Tuning a nanobody against RuvC

Our starting design is a nanobody set against bacterial RuvC, the crossover junction endodeoxyribonuclease. Every structure and outcome here comes from computation, and none from an experiment.

Target: MTRILGIDPGSRITGYGLIEAEGNEVHYIKVGNIKTSTNSSFTDRLGIIFREISLIIEEYCPHEVAIEQVFMHRNPDSAIKLGQARGAAICAATNKLLPIFEYSPTQIKQAVVGHGHATKSQVQYMIRLLLKLTLTPTADEADALACAFCHSHTAFTFSEIAYSQKIIKRERGRGRYYR

Starting nanobody: QVQLVESGGGLVQAGGSLRLSCAVSGRTFVPVEMGWFRQAPGKEREFVATIRWSSGSTLYADSVKGRFTISRDTAKNMVFLQMNSLKIEDTALYYCAVKTAEIGPFGIVSNIKEYWGQGTQVTVSS

Predicted structure:
């Protein structure tokens, strides 16, 4: 069992999600978000993000961290603040000696929905089905779970052998007469 | 580039044991998962065992469970396959494989890629 922490960084709201993976099996553990007040100084808000991610890592003991890429076509001031919030989350993970893996929105959408042009609603819907959630996560929570799921899907399958592994498992699932 | 070198193959009698080794070398990389695969004459390449680099979590094909043990040395970037109670059916070319991630210019890990060794022959005789 390998535990993955997905992070959806944001200066006001940072989403996080925890899953466990083994082979093709993926299990939900937890979602949540870290909210900071715009009335607090920006440096205090970064400190909150760092401390809360550090506490999540201490409590849940993930092995790997997945995080979404930052795009630079947005408002420059907002891009800088997002980058700094992202940096606070990254520092919390590196301070705990965890490897951090980055994914584009297109990669995440492809892994969760099956095409790179998926809407946020489609991603949110599919992640509930894939992880068998009994609750409806917030958008930030769903994005964090989707990032973690993308990492699990990308990292566990050797491309040349994955088809053979699936065929063997299908043949074994209902009857062993064919093996 | 990343290179994989398998060793430890050879001829062994049925019921015997053999230990395969695989060393990963090259530029700075982050191993994510390593594993052993095998191909017997006239058959497709099949999964044998994998180990997750971060957690040490293992997965085995049903045909080798209880007989084979995969392990890792994270300091040396090596993976091992201890093969016990060998059967004639275990005769194959055994490949080491790794999924690695690249360290980008700013230290963020991305671009998981798959590399394969040349294989080491294991022959089990009666």
């Amino acid at each position: 069992m390998t535990r993955i922490l997905g992070i959806d960084p944001g200066s006001r709201i940072t989403g996080y999600g925890l899953i466990e993976a083994e082979g093709n099996e993926v299990h939900y553990i937890k979602v949540g978000n870290i909210k900071t007040s715009t009335n607090s100084s920006f440096t205090d808000r970064l400190g909150i993000i760092f401390r809360e991610i550090s506490l999540i890592i201490e409590e849940y003991c993930p092995h790997e961290v997945a995080i979404e890429q930052v795009f630079m076509h947005r408002n420059p001031d907002s891009a800088i603040k997002l980058g700094q919030a992202r940096g606070a989350a990254i520092c919390a993970a590196t301070n705990k000696l965890l490897p951090i893996f980055e994914y584009s929105p297109t990669q995440i959408k492809q892994a969760v929905v099956g095409h790179g042009h998926a809407t946020k609603s489609q991603v949110q819907y599919m992640i509930r089905l894939l992880l068998k959630l009994t609750l409806t996560p917030t958008a930030d929570e769903a994005d964090a779970l989707a990032c973690a799921f993308c990492h699990s899907h990308t990292a566990f399958t050797f491309s040349e052998i994955a088809y053979s592994q699936k065929i063997i498992k299908r043949e074994r699932g209902r009857g062993r007469y064919y093996r | 580039q990343v290179q994989l070198v398998e060793s430890g193959g050879g001829l062994v009698q049925a019921g015997g044991s053999l230990r395969l080794s695989c060393a990963v070398s090259g530029r700075t990389f982050v191993p994510v998962e390593m594993g052993w695969f095998r191909q017997a004459p006239g058959k497709e390449r099949e999964f044998v065992a994998t180990i997750r680099w971060s957690s040490g979590s293992t997965l085995y094909a049903d045909s080798v469970k209880g007989r084979f043990t995969i392990s890792r040395d994270t300091a040396k970037n090596m993976v091992f396959l201890q093969m016990n109670s060998l059967k004639i059916e275990d005769t194959a070319l055994y490949y080491c494989a790794v999924k690695t991630a690249e360290i980008g210019p700013f230290g963020i890990v991305s671009n998981i890629k798959e590399y394969w060794g040349q294989g080491t022959q294991v022959t089990v005789s009666s």

Numbering runs sequentially along each chain, not by an antibody scheme. The nanobody's CDR3 loop lies along the target strand carrying Phe101 and Glu102, while CDR2 meets the target's Met1, Thr2, His63 and Glu64. Loop and framework residues together surround target Phe158. All mutations are in the nanobody, and each design is compared with the baseline, the best design so far.

How does Ala101→Glu/Glu114→Phe change binding? Prediction: it erodes binding severely, leaving no trustworthy pose. Ala101 touches target Phe101 in the baseline, while Glu114 lies against target Phe158 and hydrogen-bonds to the Ser159 backbone. Putting charge beside a ring and removing a polar anchor could each be costly, but we cannot separate them. The baseline stays.

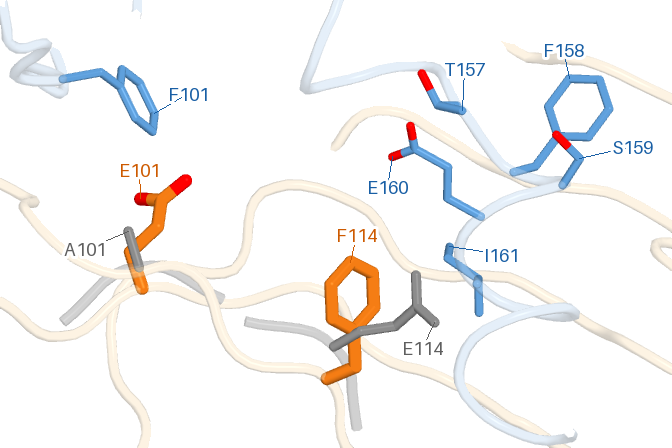
Ala101→Glu/Glu114→Phe near target Phe101, Phe158 and Ser159, with old side chains gray, new ones orange and target residues blue. Each close-up shows one of several predicted models, with close polar atoms joined by dashes; the description keeps to bonds found in a majority of the models.

May I ask whether Arg52→Glu/Ser55→Asp loosens the nanobody's hold? Prediction: yes, greatly, and no reliable pose emerges. In the baseline, Arg52 forms a salt bridge with target Glu64, and Ser55 hydrogen-bonds to target Thr2. Acids placed near Glu64 plausibly repel it. We discard the pair.

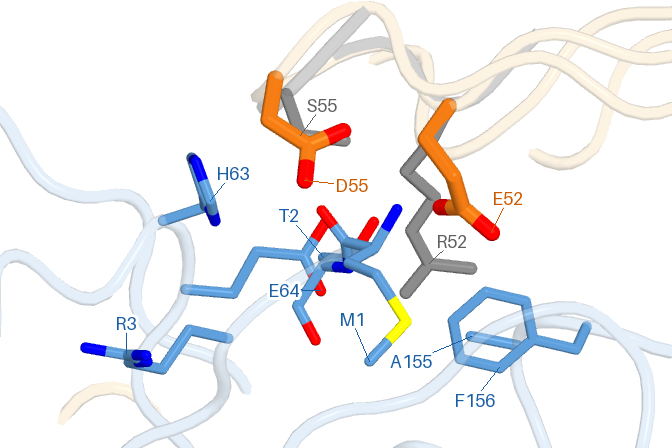
Arg52→Glu/Ser55→Asp, laid onto the earlier design's pose, near target Thr2, His63 and Glu64.

Does Glu33→Thr/Arg52→Ile reduce affinity? Prediction: no, affinity seems to increase. Glu33 lay against target Phe156 and Phe158; Thr33 keeps Phe158 and hydrogen-bonds to the target's Ala155 backbone. Ile52 gives up arginine's bond to that backbone and its salt bridge, but still touches target Thr2 and Phe156. Uncharged side chains may suit this aromatic patch better, though credit belongs to the pair. This becomes the baseline.

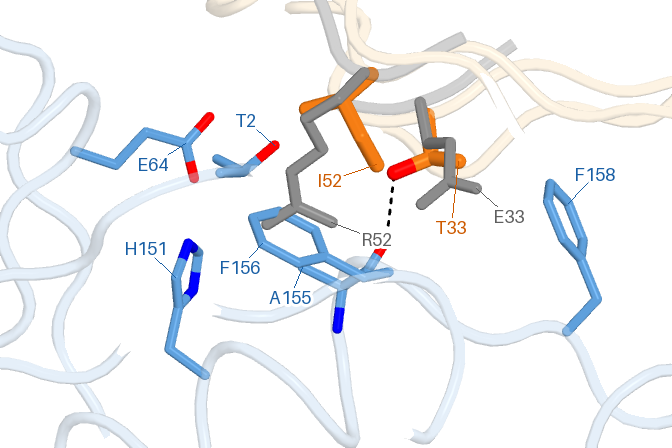
Glu33→Thr/Arg52→Ile near target Thr2, Glu64, Ala155, Phe156 and Phe158.

What does Val109→Leu do to binding? Prediction: it boosts binding. Both residues touch target Phe101 and pair, backbone to backbone, with target Ile100 and Glu102. Unchanged contacts cannot explain the gain, though the longer leucine may fit the ring more snugly. Leu109 joins Thr33 and Ile52 in the baseline.

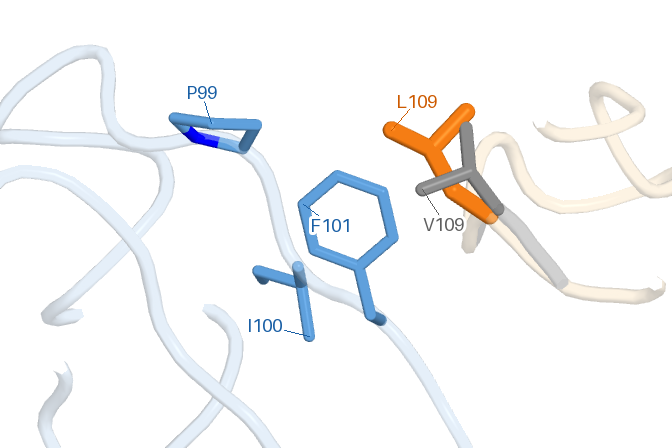
Val109→Leu beside target Pro99, Ile100 and Phe101.

Is the hold weakened by Ile112→Leu? Prediction: no, it is essentially unaffected. Ile112 touches target Phe101, Tyr103, Thr154 and Ala155, whereas leucine reaches only Thr154 and Ala155. The ring contacts appear dispensable here. With nothing gained, we keep isoleucine.

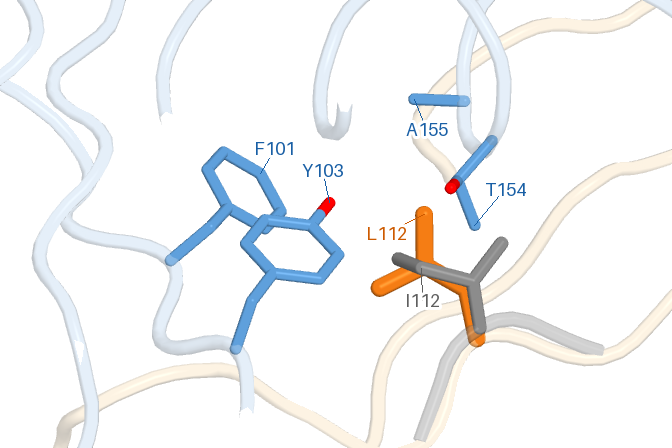
Ile112→Leu among target Phe101, Tyr103, Thr154 and Ala155.

Does affinity fall with Ser110→Ile? Prediction: no, it seems steady. Serine only grazes target Glu102, and so does isoleucine. A greasy side chain presumably earns little where it has almost nothing to cover. Ser110 stays.

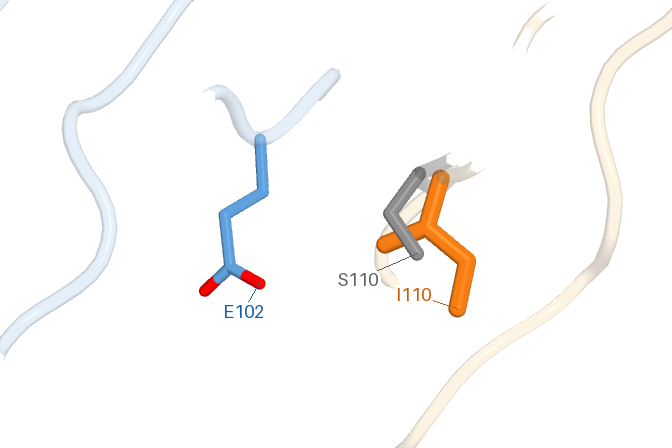
Ser110→Ile near target Glu102.

How does Ser55→Asn alter binding? Prediction: it leaves binding about as is. Asparagine preserves serine's hydrogen bond to target Thr2 and its contact with His63, although CDR2 sits less closely against the target's Met1 and Thr2. Either neutral polar group seems adequate, and the baseline stands.

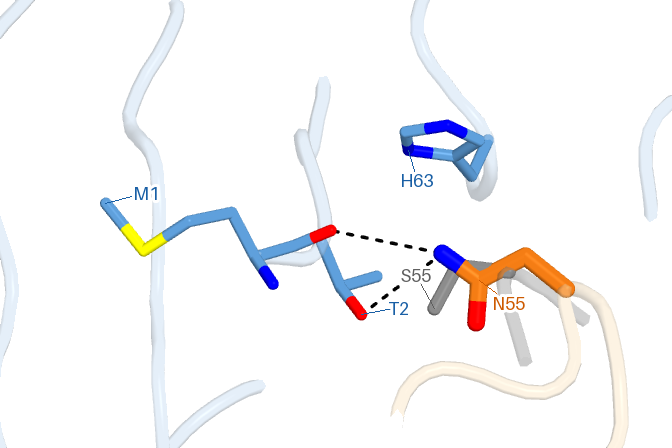
Ser55→Asn near target Met1, Thr2 and His63.

Might Ile112→Val loosen the grip? Prediction: no, the grip is much the same. Like leucine, valine lets go of target Phe101 and Tyr103 while retaining Thr154 and Ala155. This suggests that a modest aliphatic side chain is enough. We stay with Ile112.

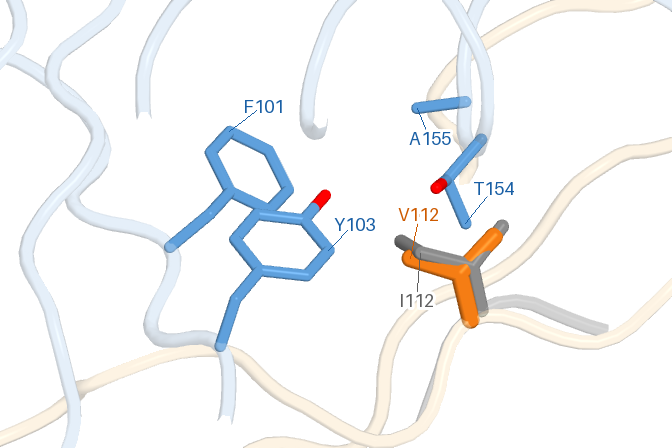
Ile112→Val among target Phe101, Tyr103, Thr154 and Ala155.

Does Thr33→Ser lower affinity? Prediction: no, affinity looks about level. Without threonine's methyl group, the baseline's contacts with target Phe156 and Phe158 disappear, but the hydrogen bond to the Ala155 backbone survives. That bond may matter more than touching the rings. Thr33 remains.

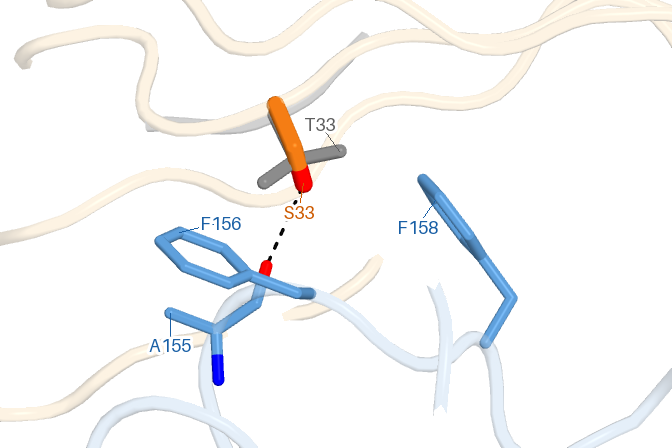
Thr33→Ser near target Ala155, Phe156 and Phe158.

Briefly, what happens to binding with Val32→Phe? Prediction: it erodes sharply. Valine rests against target Phe101 and Phe156; phenylalanine keeps Phe101 but trades Phe156 for Thr154 and Ala155. The nanobody's Ile52, Ser55 and Ile112 also lose contacts, as though the bulky ring pries its neighbors away. We keep valine.

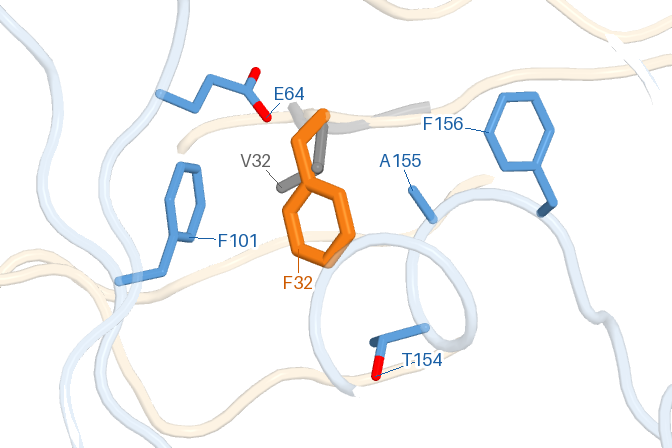
Val32→Phe near target Phe101, Thr154, Ala155 and Phe156.

Would Ile112→Trp reduce the hold? Prediction: yes, the hold is reduced. Tryptophan retains all of isoleucine's partners and adds target His151, while the nanobody's Val32 slips off target Phe156. That slip also occurs in harmless designs, so crowding by the large ring is perhaps the likelier cause. Touching more need not mean fitting better, and Ile112 stays.

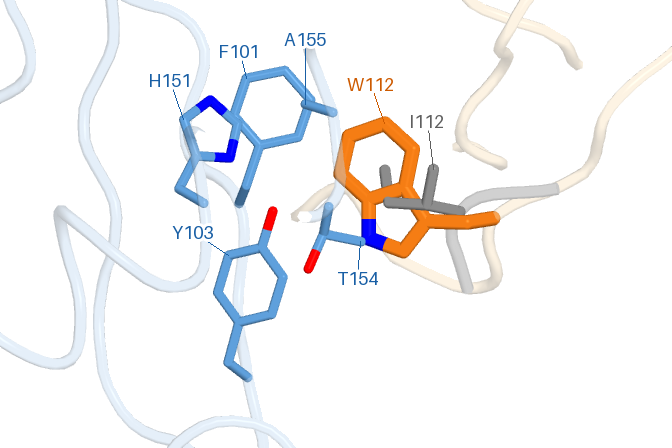
Ile112→Trp among target Phe101, Tyr103, His151, Thr154 and Ala155.

Does Thr33→Asn cost affinity? Prediction: no, affinity seems steady. Asparagine keeps the hydrogen bond to target Ala155 and the contact with Phe158, and now hydrogen-bonds to the Phe156 backbone instead of resting on that residue. Lost contacts at the nanobody's Val32, Lys99 and Ile112 may offset the extra bond. The baseline is unchanged.

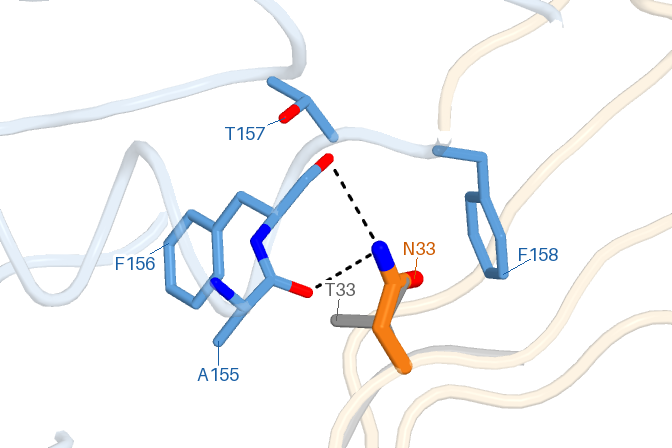
Thr33→Asn near target Ala155, Phe156 and Phe158.

How does binding respond to Ile108→Val/Leu109→Ile? Prediction: it weakens. Val108 still touches target Ile100 and Glu102. Ile109 keeps the backbone pairing and the Phe101 contact, adding target Pro99 and Ile100, while the nanobody's Ala101 loses target Phe101. Since leucine also outdid valine, position 109 may dislike branching next to the backbone, but the shortened residue 108 could be responsible. Neither mutation is kept.

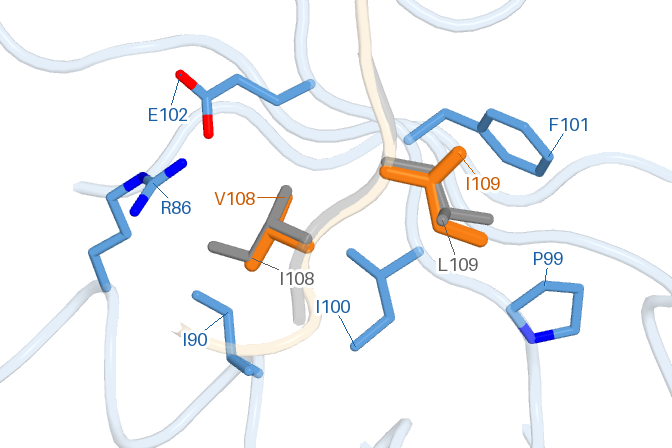
Ile108→Val/Leu109→Ile along target Pro99, Ile100, Phe101 and Glu102.

May I ask if Thr33→Gly/Ile52→Arg slackens the hold? Prediction: yes, the hold is weaker. Arginine retains contact with target Thr2 and Phe156 and restores the salt bridge to Glu64. Glycine, however, loses the hydrogen bond to target Ala155 and scarcely reaches Phe158. That fits a role for the bond shared by threonine, serine and asparagine, although arginine may contribute to the decline. The baseline stands.

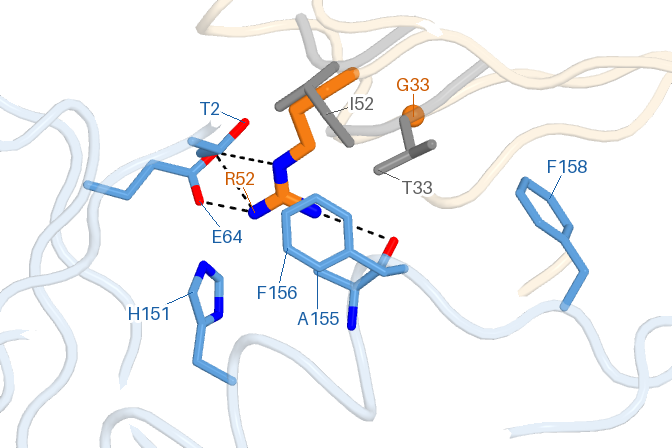
Thr33→Gly/Ile52→Arg near target Thr2, Glu64, Ala155, Phe156 and Phe158.

Does Ile52→Leu/Ile112→His reduce affinity? Prediction: yes, affinity seems to drop steeply. Each new residue keeps its predecessor's partners, and His112 adds a hydrogen bond to target Tyr103. Elsewhere, the nanobody's Phe37, Ser54 and Ser55 lose close contact with target Ile161, Glu64 and Thr2, respectively. A polar ring may sit poorly at 112, or leucine may shift CDR2; the contacts do not settle it. We discard both.

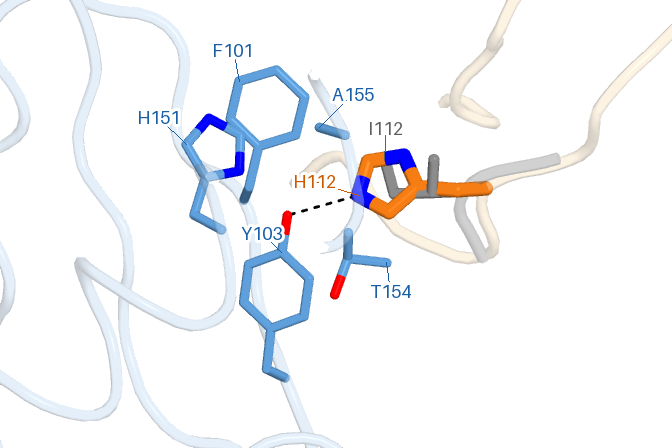
Ile112→His among target Phe101, Tyr103, Thr154 and Ala155.

In short, how does Val32→Arg/Ser54→Arg affect binding? Prediction: it erodes binding badly. Arg32 gains a salt bridge to target Glu64 but leaves Phe156. Arg54 abandons serine's hydrogen bond to Glu64 for the target's Met1 backbone and His63, and the nanobody's Ser55 loses its bond to target Thr2. These long side chains probably disrupt a fit made by short ones, though neither can be blamed alone. The baseline stays.

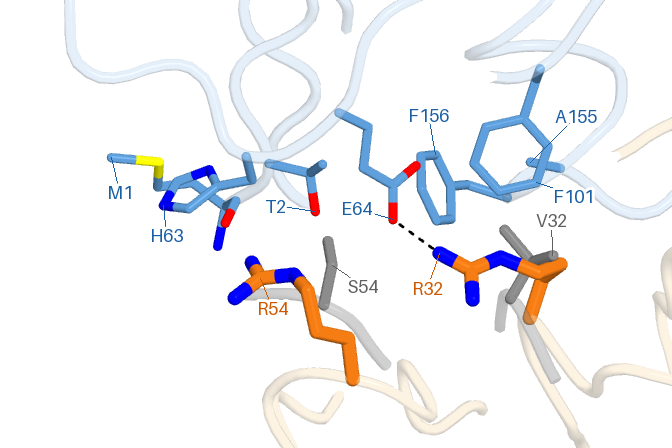
Val32→Arg/Ser54→Arg near target Met1, His63, Glu64, Phe101 and Phe156.

Does the nanobody hold on less well with Ser110→Thr? Prediction: no, the hold is about the same. Threonine rests against target Glu102, which serine hardly reaches, yet this brings no clear benefit. As with isoleucine, the position appears peripheral, and serine stays.

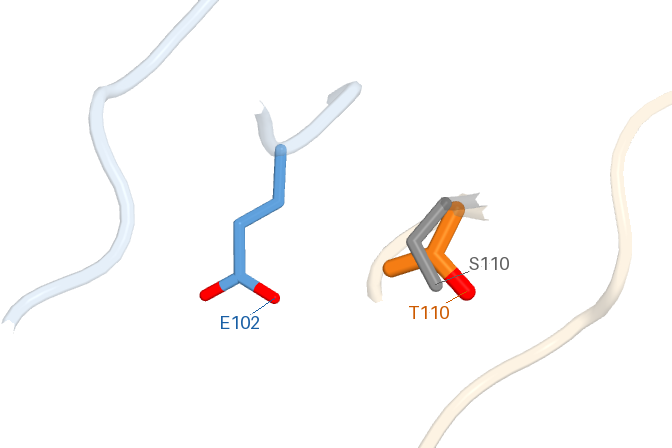
Ser110→Thr beside target Glu102.

The best design overall therefore carries Glu33→Thr/Arg52→Ile/Val109→Leu. It is predicted to bind far better than the starting nanobody, with a confidently modelled interface.

Final nanobody: QVQLVESGGGLVQAGGSLRLSCAVSGRTFVPVTMGWFRQAPGKEREFVATIIWSSGSTLYADSVKGRFTISRDTAKNMVFLQMNSLKIEDTALYYCAVKTAEIGPFGILSNIKEYWGQGTQVTVSS

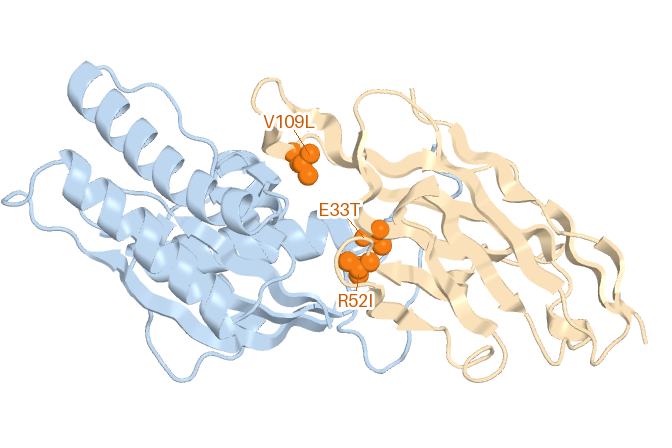
The final complex, target pale blue and nanobody pale orange, with side chains that differ from the start as orange spheres.

So what does this target want from a binder? The predictions favor a close, largely uncharged fit around its Phe101, Phe156 and Phe158. On the nanobody, that means compact valine at 32, a small hydrogen-bonding side chain at 33 for the target's Ala155 backbone, and isoleucine alongside it at 52. Leucine is preferred at 109, where the backbone pairs with the target strand. Isoleucine, leucine or valine serves at 112, while 110 seems to matter little.

The favored design also surrounds target Phe158 with the nanobody's Phe37, Thr50, Ala97, Lys99, Glu114 and Trp116, although none of these is varied alone. Its polar anchors include Ser54 to target Glu64, Ser55 (or asparagine) to Thr2, Lys99 to the Thr154 and Thr157 backbone, and Glu114 to Ser159.

The predictions argue against large rings at 32 or 112, against paired acids at 52 and 55, and against changing Ala101 and Glu114 together to glutamate and phenylalanine. They also give little reason to chase a salt bridge to target Glu64 at the expense of the short-range fit around it.